The target is a DUF7166 domain-containing protein from Staphylococcus.

Target sequence: MEQEQKDVIQDIYTTLGTTVGDKATEYEHHFKEGHNEWTETVDREQNLQAIIEWAIQQIENNFDGVK

Starting nanobody, numbered sequentially along the chain: QVQLVETGGGLVQPGGSLRLSCAASGFNFRYYSMGWARQVPGKGLEWVSRIINNGRTNYQDSVKGRFTISRDNAKSTVYLQMNSLKPEDTAVYYCAKIDYDGDVALLLWGQGTQVTVSS

Structure prediction before any mutation:
């Protein structure tokens, strides 16, 4: 396994681990579109969904044959 | 590559209805949240609605009860049903996918479709 792939797995592991203990009910998410940046306050369900999507994307982008 | 194509815009009178469609390709559509954003004349880009992959939805307060987002994962398509349209809903509407880059969500979007609400 390449070092970059190990780093990705470590990032996923750490993020999920931190998320398990998180009890907040409001989160700020930062968005970009072209040159525009803004933030939105999201609830816990939206935050968890975003973290799961992020993790799926990291796996898809860094490991061949995962679809 | 990700492609999002919006259709269904047009000119309607206040109180009218439109249904927007967004054809998506180039990614595993069923895993990802989708949404609609709009560019209002004289204002910046703003979120209108989001739908997560399990079908749950969120709406900007100004459109709650009037707009309904839906998705068809088999067709890789997102819809926005817009009812009781008001002049302030006039905008270019964009179908959007969130792409993550660290702790920043990048908004990937199509060419947009113009909605004009005018008497």
């Amino acid at each position: 396994m390449e070092q970059e792939q190990k780093d990705v797995i470590q990032d996923i592991y750490t993020t999920l681990g931190t998320t398990v203990g998180d009890k907040a009910t409001e989160y700020e998410h930062h968005f970009k579109e072209g040159h525009n940046e803004w933030t939105e306050t999201v609830d816990r369900e939206q935050n968890l969904q975003a973290i799961i999507e992020w993790a799926i994307q990291q796996i898809e982008n860094n490991f061949d044959g995962v679809k | 590559q990700v492609q999002l194509v919006e259709t269904g815009g047009g000119l309607v009178q206040p109180g009218g209805s439109l249904r927007l469609s967004c054809a998506a390709s180039g990614f595993n559509f069923r895993y990802y949240s989708m949404g609609w954003a709009r560019q209002v004349p004289g204002k910046g880009l703003e979120w209108v609605s989001r739908i997560i992959n399990n079908g749950r939805t969120n709406y900007q307060d100004s459109v709650k009860g009037r707009f309904t987002i839906s998705r068809d994962n088999a067709k890789s398509t997102v819809y926005l049903q817009m009812n009781s349209l008001k002049p302030e809903d006039t905008a270019v509407y964009y179908c959007a996918k969130i792409d993550y880059d660290g702790d920043v969500a990048l908004l990937l979007w199509g060419q947009g479709t113009q909605v004009t609400v005018s008497s």

All structures and binding changes here are computed predictions, not measurements.

The first candidate is S33G, and its affinity is estimated to be lower than the starting design's. Ser33 in CDR1 hydrogen bonds to the target's helical Glu53 through both side chain and backbone. The variant has no reliable pose, but the missing hydroxyl is a plausible cause.

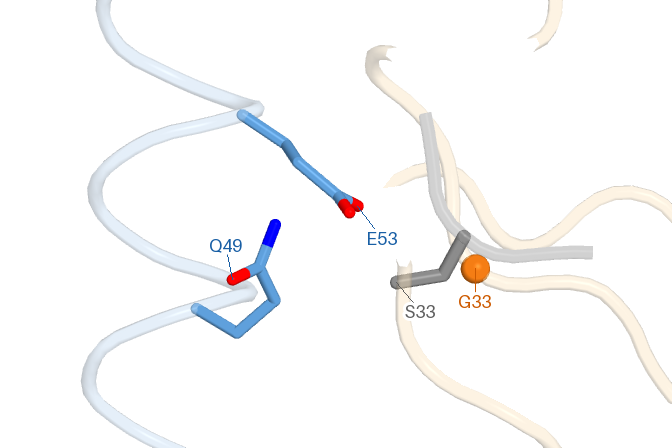
S33G, with the old side chain in gray, the new residue in orange, and target Gln49 and Glu53 in blue. Each close-up shows one of several predicted models, with close polar atoms joined by dashes; the discussion ignores those that don't recur across predictions.

Introduce L107A and you get a predicted decline in binding. Leu107 in CDR3 pairs its backbone with target Lys32 and rests against target Glu33 and Trp38. Alanine is probably too short to cover that surface, though the variant's placement is uncertain.

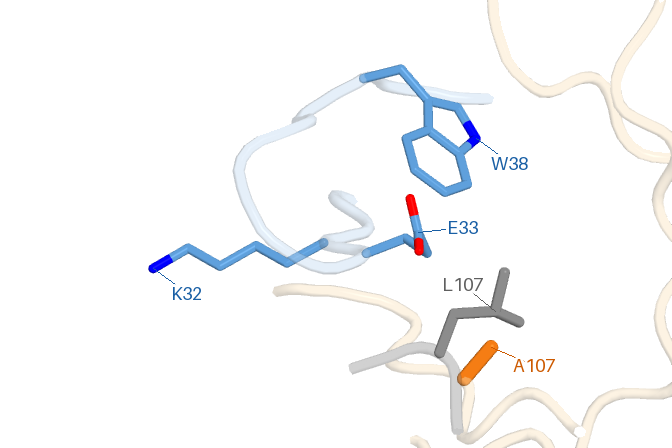
L107A laid onto the earlier pose, with target Lys32, Glu33 and Trp38.

D99N neither helps nor hurts modelled binding appreciably. Asp99 in CDR3 hydrogen bonds to target Gln57, which asparagine only grazes, so that bond seems dispensable. The starting design stays.

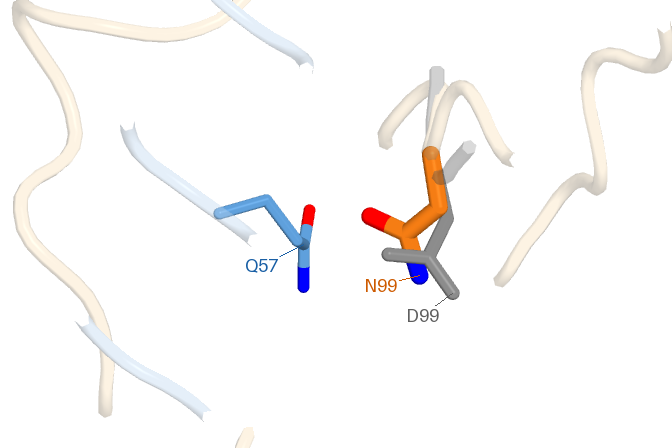
D99N beside target Gln57.

For N53S, we'd expect stronger binding than the starting design's. Asn53 in CDR2 hydrogen bonds to target Gln49. Serine keeps that bond and also engages target Glu53 through its hydroxyl and backbone, suggesting that a smaller polar residue fits this helix better. N53S is carried forward.

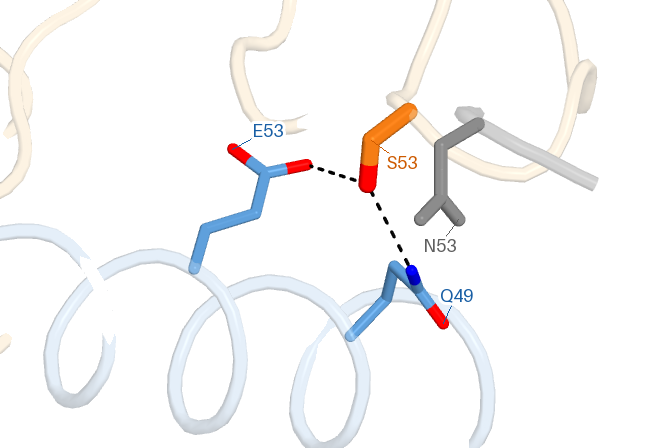
N53S with target Gln49 and Glu53.

After N28Y and A105V together, the binder is predicted to show a large loss in affinity relative to the best design so far. Asn28 in CDR1 only brushes target Glu60, whereas Ala105 in CDR3 pairs its backbone with target His30 and Lys32 and lies against target Phe31. Valine might crowd that strand pairing, but with no dependable pose and neither substitution tried alone, the cause stays open.

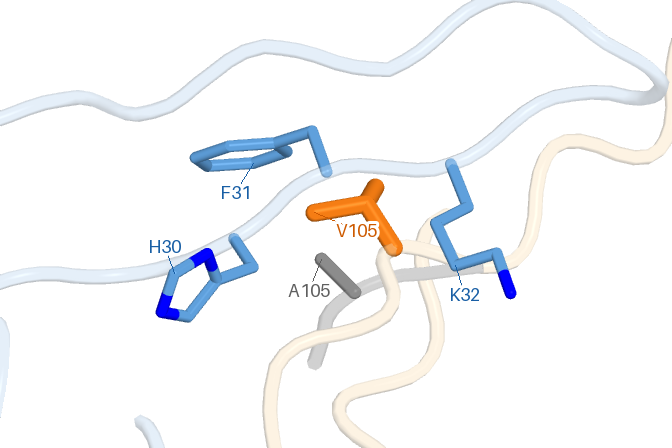
A105V laid onto the earlier pose, with target His30, Phe31 and Lys32.

With R56S, the model suggests the binder may well hold the target more tightly. Arg56 in CDR2 forms salt bridges with target Asp43 and Glu45, and serine trades these for a hydrogen bond to target Gln46. Binder Arg50 also gains contacts with target His29 and Glu40. Perhaps the salt bridges do not repay the cost of immobilizing a long side chain. R56S joins N53S.

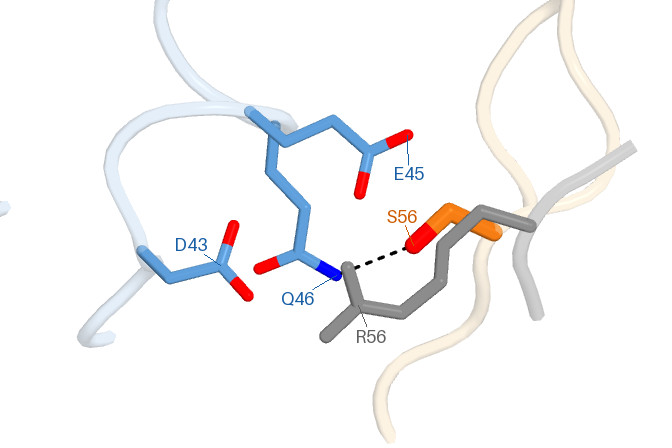
R56S near target Asp43, Glu45 and Gln46.

The Y31L candidate's affinity is estimated to be lower than that of the best design so far. Either CDR1 side chain sits against target Ile56, but with leucine the backbone hydrogen bond to target Gln57 disappears. The aromatic ring may help position the loop.

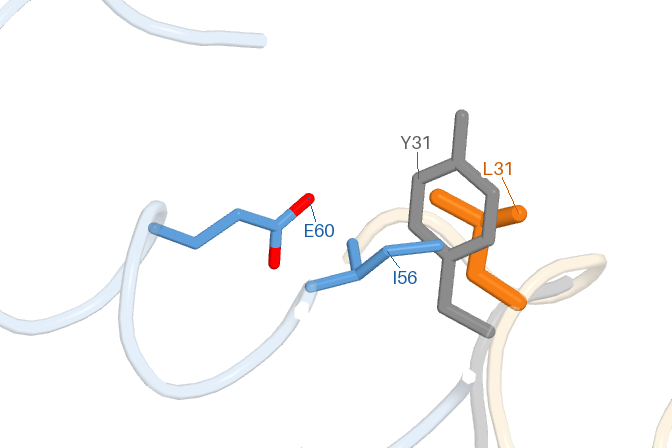
Y31L with target Ile56 and Glu60.

Introduce N54E and the predicted result is a steep decline in binding. Asn54 in CDR2 lies against target Gln49. The variant cannot be placed reliably, but a longer, negatively charged side chain could be unwelcome near target Glu45.

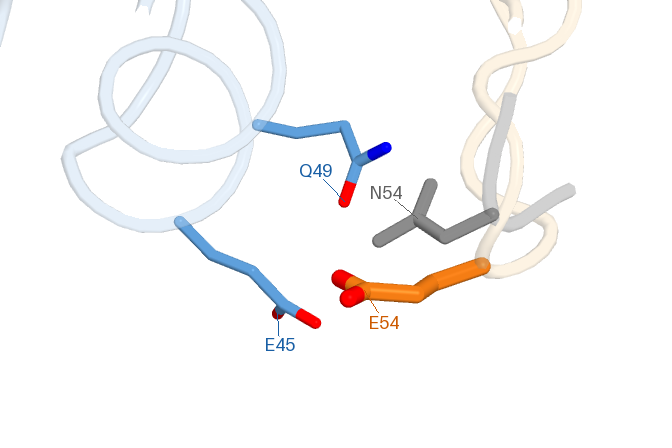
N54E beside target Glu45 and Gln49.

Evaluated together, I52F and D103P greatly help predicted binding. Phe52 in CDR2 meets target Gln46 and Gln49 as isoleucine does, and Pro103 in CDR3, like aspartate, hardly reaches target His30. The gains appear elsewhere: binder Asn54 and Tyr100 hydrogen bond to target Gln49 and Glu53 respectively, and binder Val104 meets target Phe31. The phenyl ring may cover the helix better and proline may stiffen CDR3, but their contributions cannot be separated here. Both are carried forward with N53S and R56S.

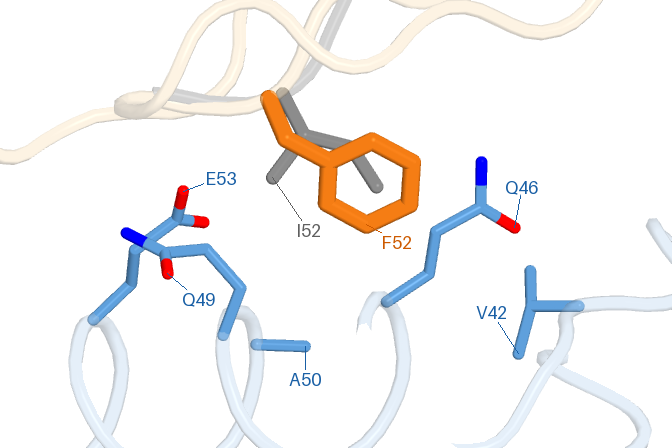
I52F among target Val42, Gln46, Gln49, Ala50 and Glu53.

For N54Y, we'd expect much weaker binding than with the best design so far. Tyrosine lies against target Glu45 and Gln49 but gives up asparagine's hydrogen bond to the latter, and binder Thr57 loses its backbone bond to target Gln46. Together with N54E, this suggests the position needs a compact, neutral, polar residue.

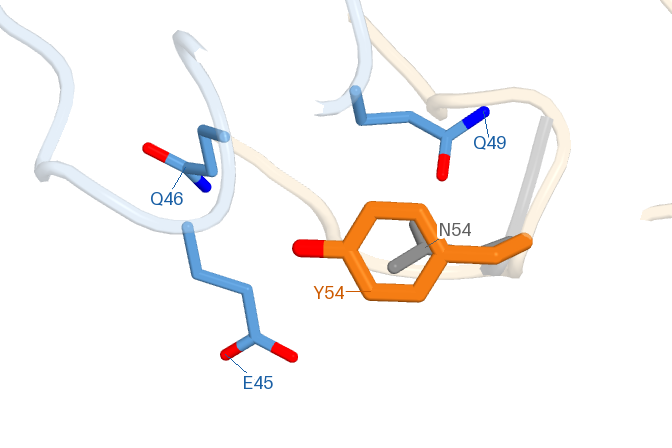
N54Y with target Glu45, Gln46 and Gln49.

After F52L, the binder shows a large loss in computed affinity. Leucine still touches target Gln46 and Gln49, but binder Tyr100 loses its hydrogen bond to target Glu53, and binder Val104 leaves target Phe31. Since Pro103 is unchanged, the flat ring at 52 appears to matter in its own right, perhaps by seating the other contacts.

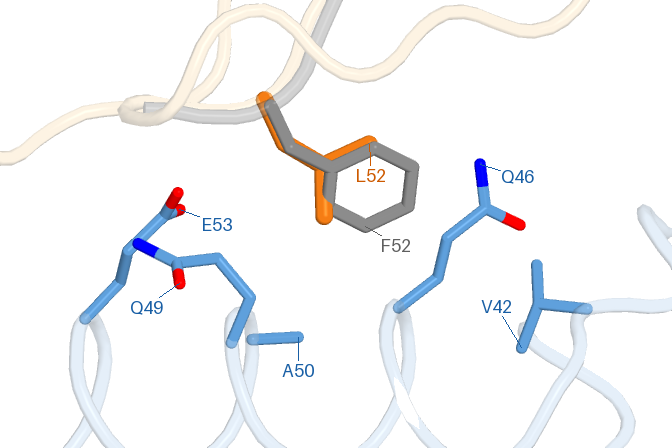
F52L among target Val42, Gln46, Gln49, Ala50 and Glu53.

With S33N and S56L, the binder is expected to hold the target far less tightly. Asn33 keeps a side-chain hydrogen bond to target Glu53 but loses the backbone one. Leu56 replaces serine's hydrogen bond to target Gln46 with packing against that residue and target Glu45. Either substitution could be too bulky for this polar surface.

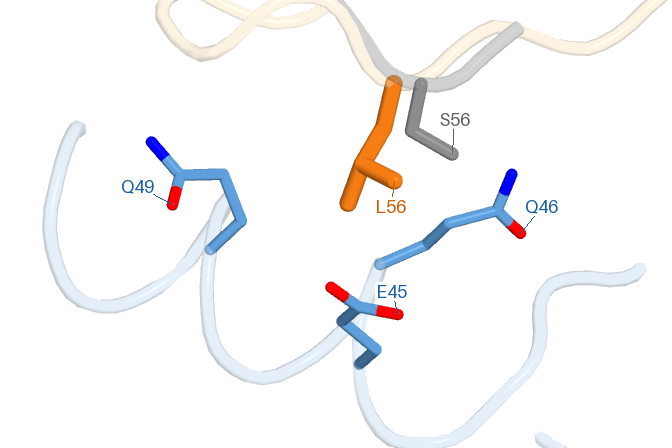
S56L near target Glu45, Gln46 and Gln49.

The S53N candidate's affinity is estimated to be far below that of the best design so far. Asparagine retains the hydrogen bond to target Gln49 and the backbone bond to target Glu53, but lacks serine's side-chain bond to that glutamate. This agrees with the earlier comparison at 53 and points to the value of a hydroxyl facing the carboxylate.

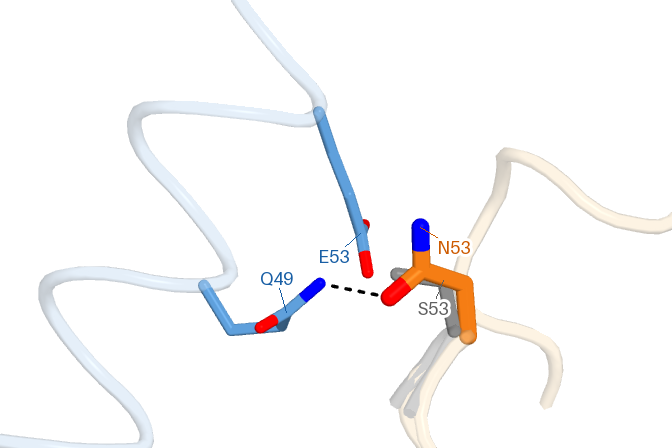
S53N with target Gln49 and Glu53.

Introduce R50M and you get a sharp drop in predicted binding. Arg50 in CDR2 forms a salt bridge with target Glu40, hydrogen bonds to target His29 and lies along target Phe31. Methionine preserves only the Phe31 contact, and binder Trp47 also loses its bond to target Glu40. A long nonpolar chain seems a poor replacement for arginine's charged, hydrogen-bonding tip.

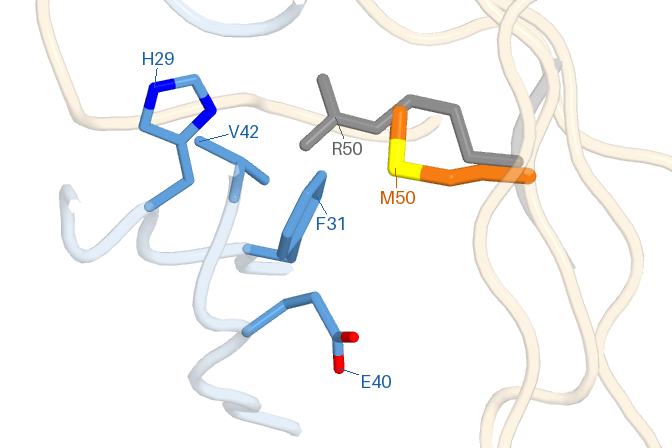
R50M among target His29, Phe31, Glu40 and Val42.

The next candidate combines Y32R and F52L, which hurts modelled binding. Arg32 in CDR1 stays against target Gln57 and turns tyrosine's hydrogen bond with target Glu60 into a salt bridge. Leu52 touches target Gln46, Gln49 and Ala50, while binder Tyr100 again loses its bond to target Glu53. The decline is milder than for F52L alone, so arginine may compensate in part, though it is never tried alongside Phe52.

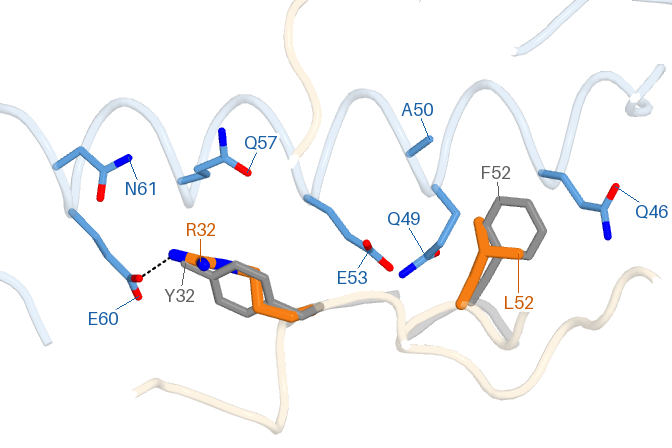
Y32R and F52L with target Gln46, Gln49, Ala50, Glu53, Gln57 and Glu60.

For F52Y, we'd expect weaker binding than with the best design so far. Tyrosine keeps phenylalanine's contacts with target Gln46 and Gln49, while binder Val104 slips off target Lys32. The contacts explain little here, although partly burying the added hydroxyl could carry a cost.

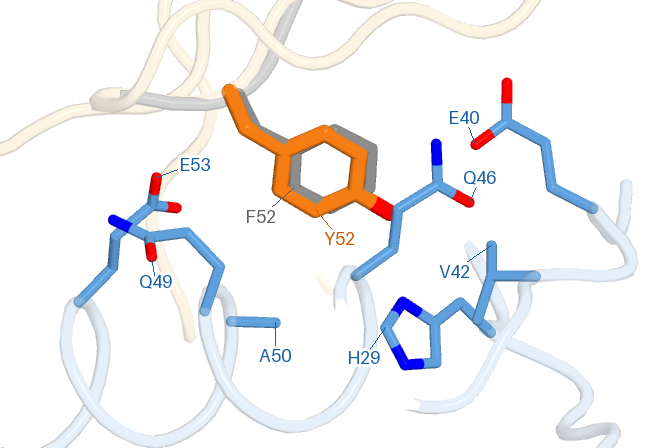
F52Y with target His29, Glu40, Val42, Gln46 and Gln49.

After Y100P, the binder is predicted to lose affinity. Tyr100 in CDR3 spreads across target Ala50, Glu53 and Trp54, bonding to Glu53 through its hydroxyl and to target Gln57 through its backbone. Proline keeps only the Trp54 contact, presumably because it lacks tyrosine's reach, hydroxyl and backbone NH.

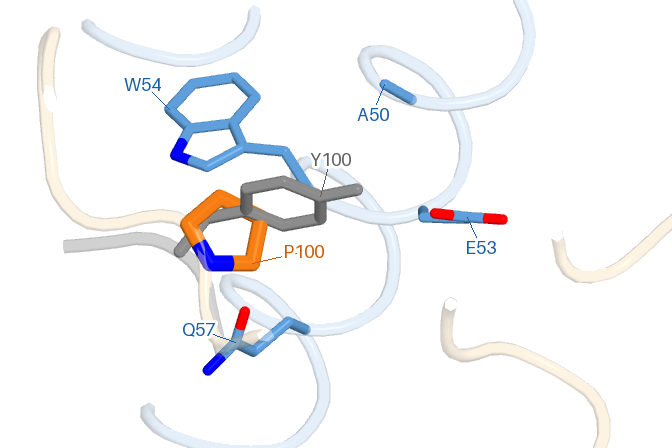
Y100P beside target Ala50, Glu53, Trp54 and Gln57.

With S33R, the model says the binder may well hold the target far more weakly. Arginine abandons serine's bonds to target Glu53 and reaches target His29 and Glu40 instead. Binder Arg50 and Trp47 lose their respective hydrogen bonds to those residues, so the new salt bridge to Glu40 seems to come at the expense of an existing network.

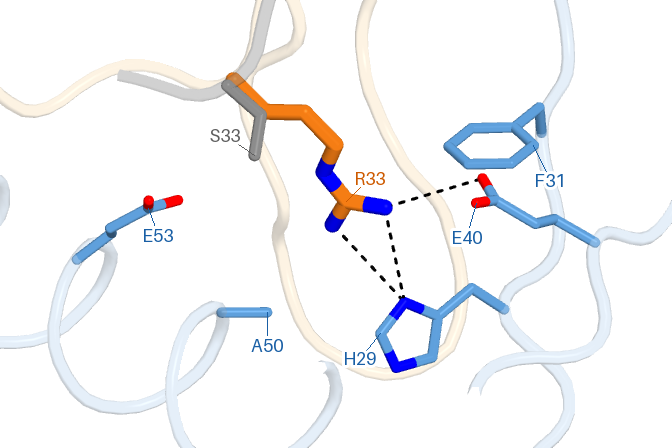
S33R among target His29, Phe31, Glu40, Ala50 and Glu53.

The best design overall carries I52F, N53S, R56S and D103P. It has a confidently modelled interface and is predicted to bind far better than the starting design.

Final sequence: QVQLVETGGGLVQPGGSLRLSCAASGFNFRYYSMGWARQVPGKGLEWVSRIFSNGSTNYQDSVKGRFTISRDNAKSTVYLQMNSLKPEDTAVYYCAKIDYDGPVALLLWGQGTQVTVSS

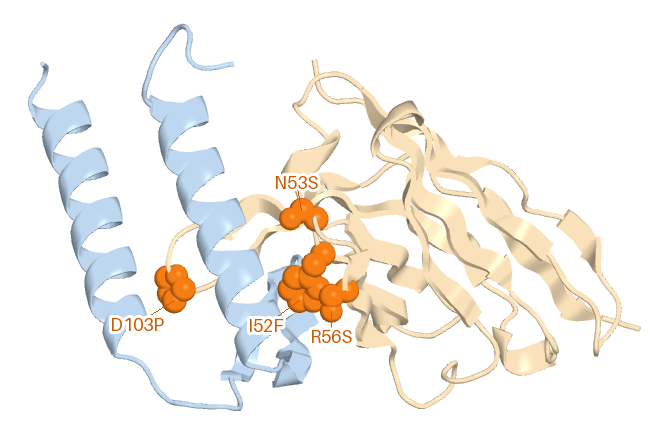
The final complex, with the target in pale blue, the binder in pale orange and the side chains that differ from the start as orange spheres.

Along the target's helix, the predictions favor compact polar side chains on the binder: Ser33 and Ser53 for target Glu53, Asn54 for target Gln49, and Ser56 for target Gln46. They also favor aromatic residues around these, with binder Phe52 against target Gln46 and Gln49, Tyr31 on target Ile56, and Tyr100 across target Ala50, Glu53 and Trp54.

On the target's strands, the predictions favor binder Arg50 paired with target Glu40, supported by framework Trp47, and a leucine-sized hydrophobic residue at 107 against target Phe31 and Trp38. Binder Ala105 supplies backbone pairing with target His30 and Lys32, and Pro103 is compatible with it, though its own benefit is unresolved.

What they disfavor is replacing the serines at binder positions 33 and 53, enlarging Asn54, putting leucine or tyrosine at 52, neutralizing Arg50, or trimming Tyr31, Tyr100 or Leu107. Despite the target's acidic surface, a salt bridge alone is no reason to choose arginine: it is preferred at 50, but serine does better at both 33 and 56.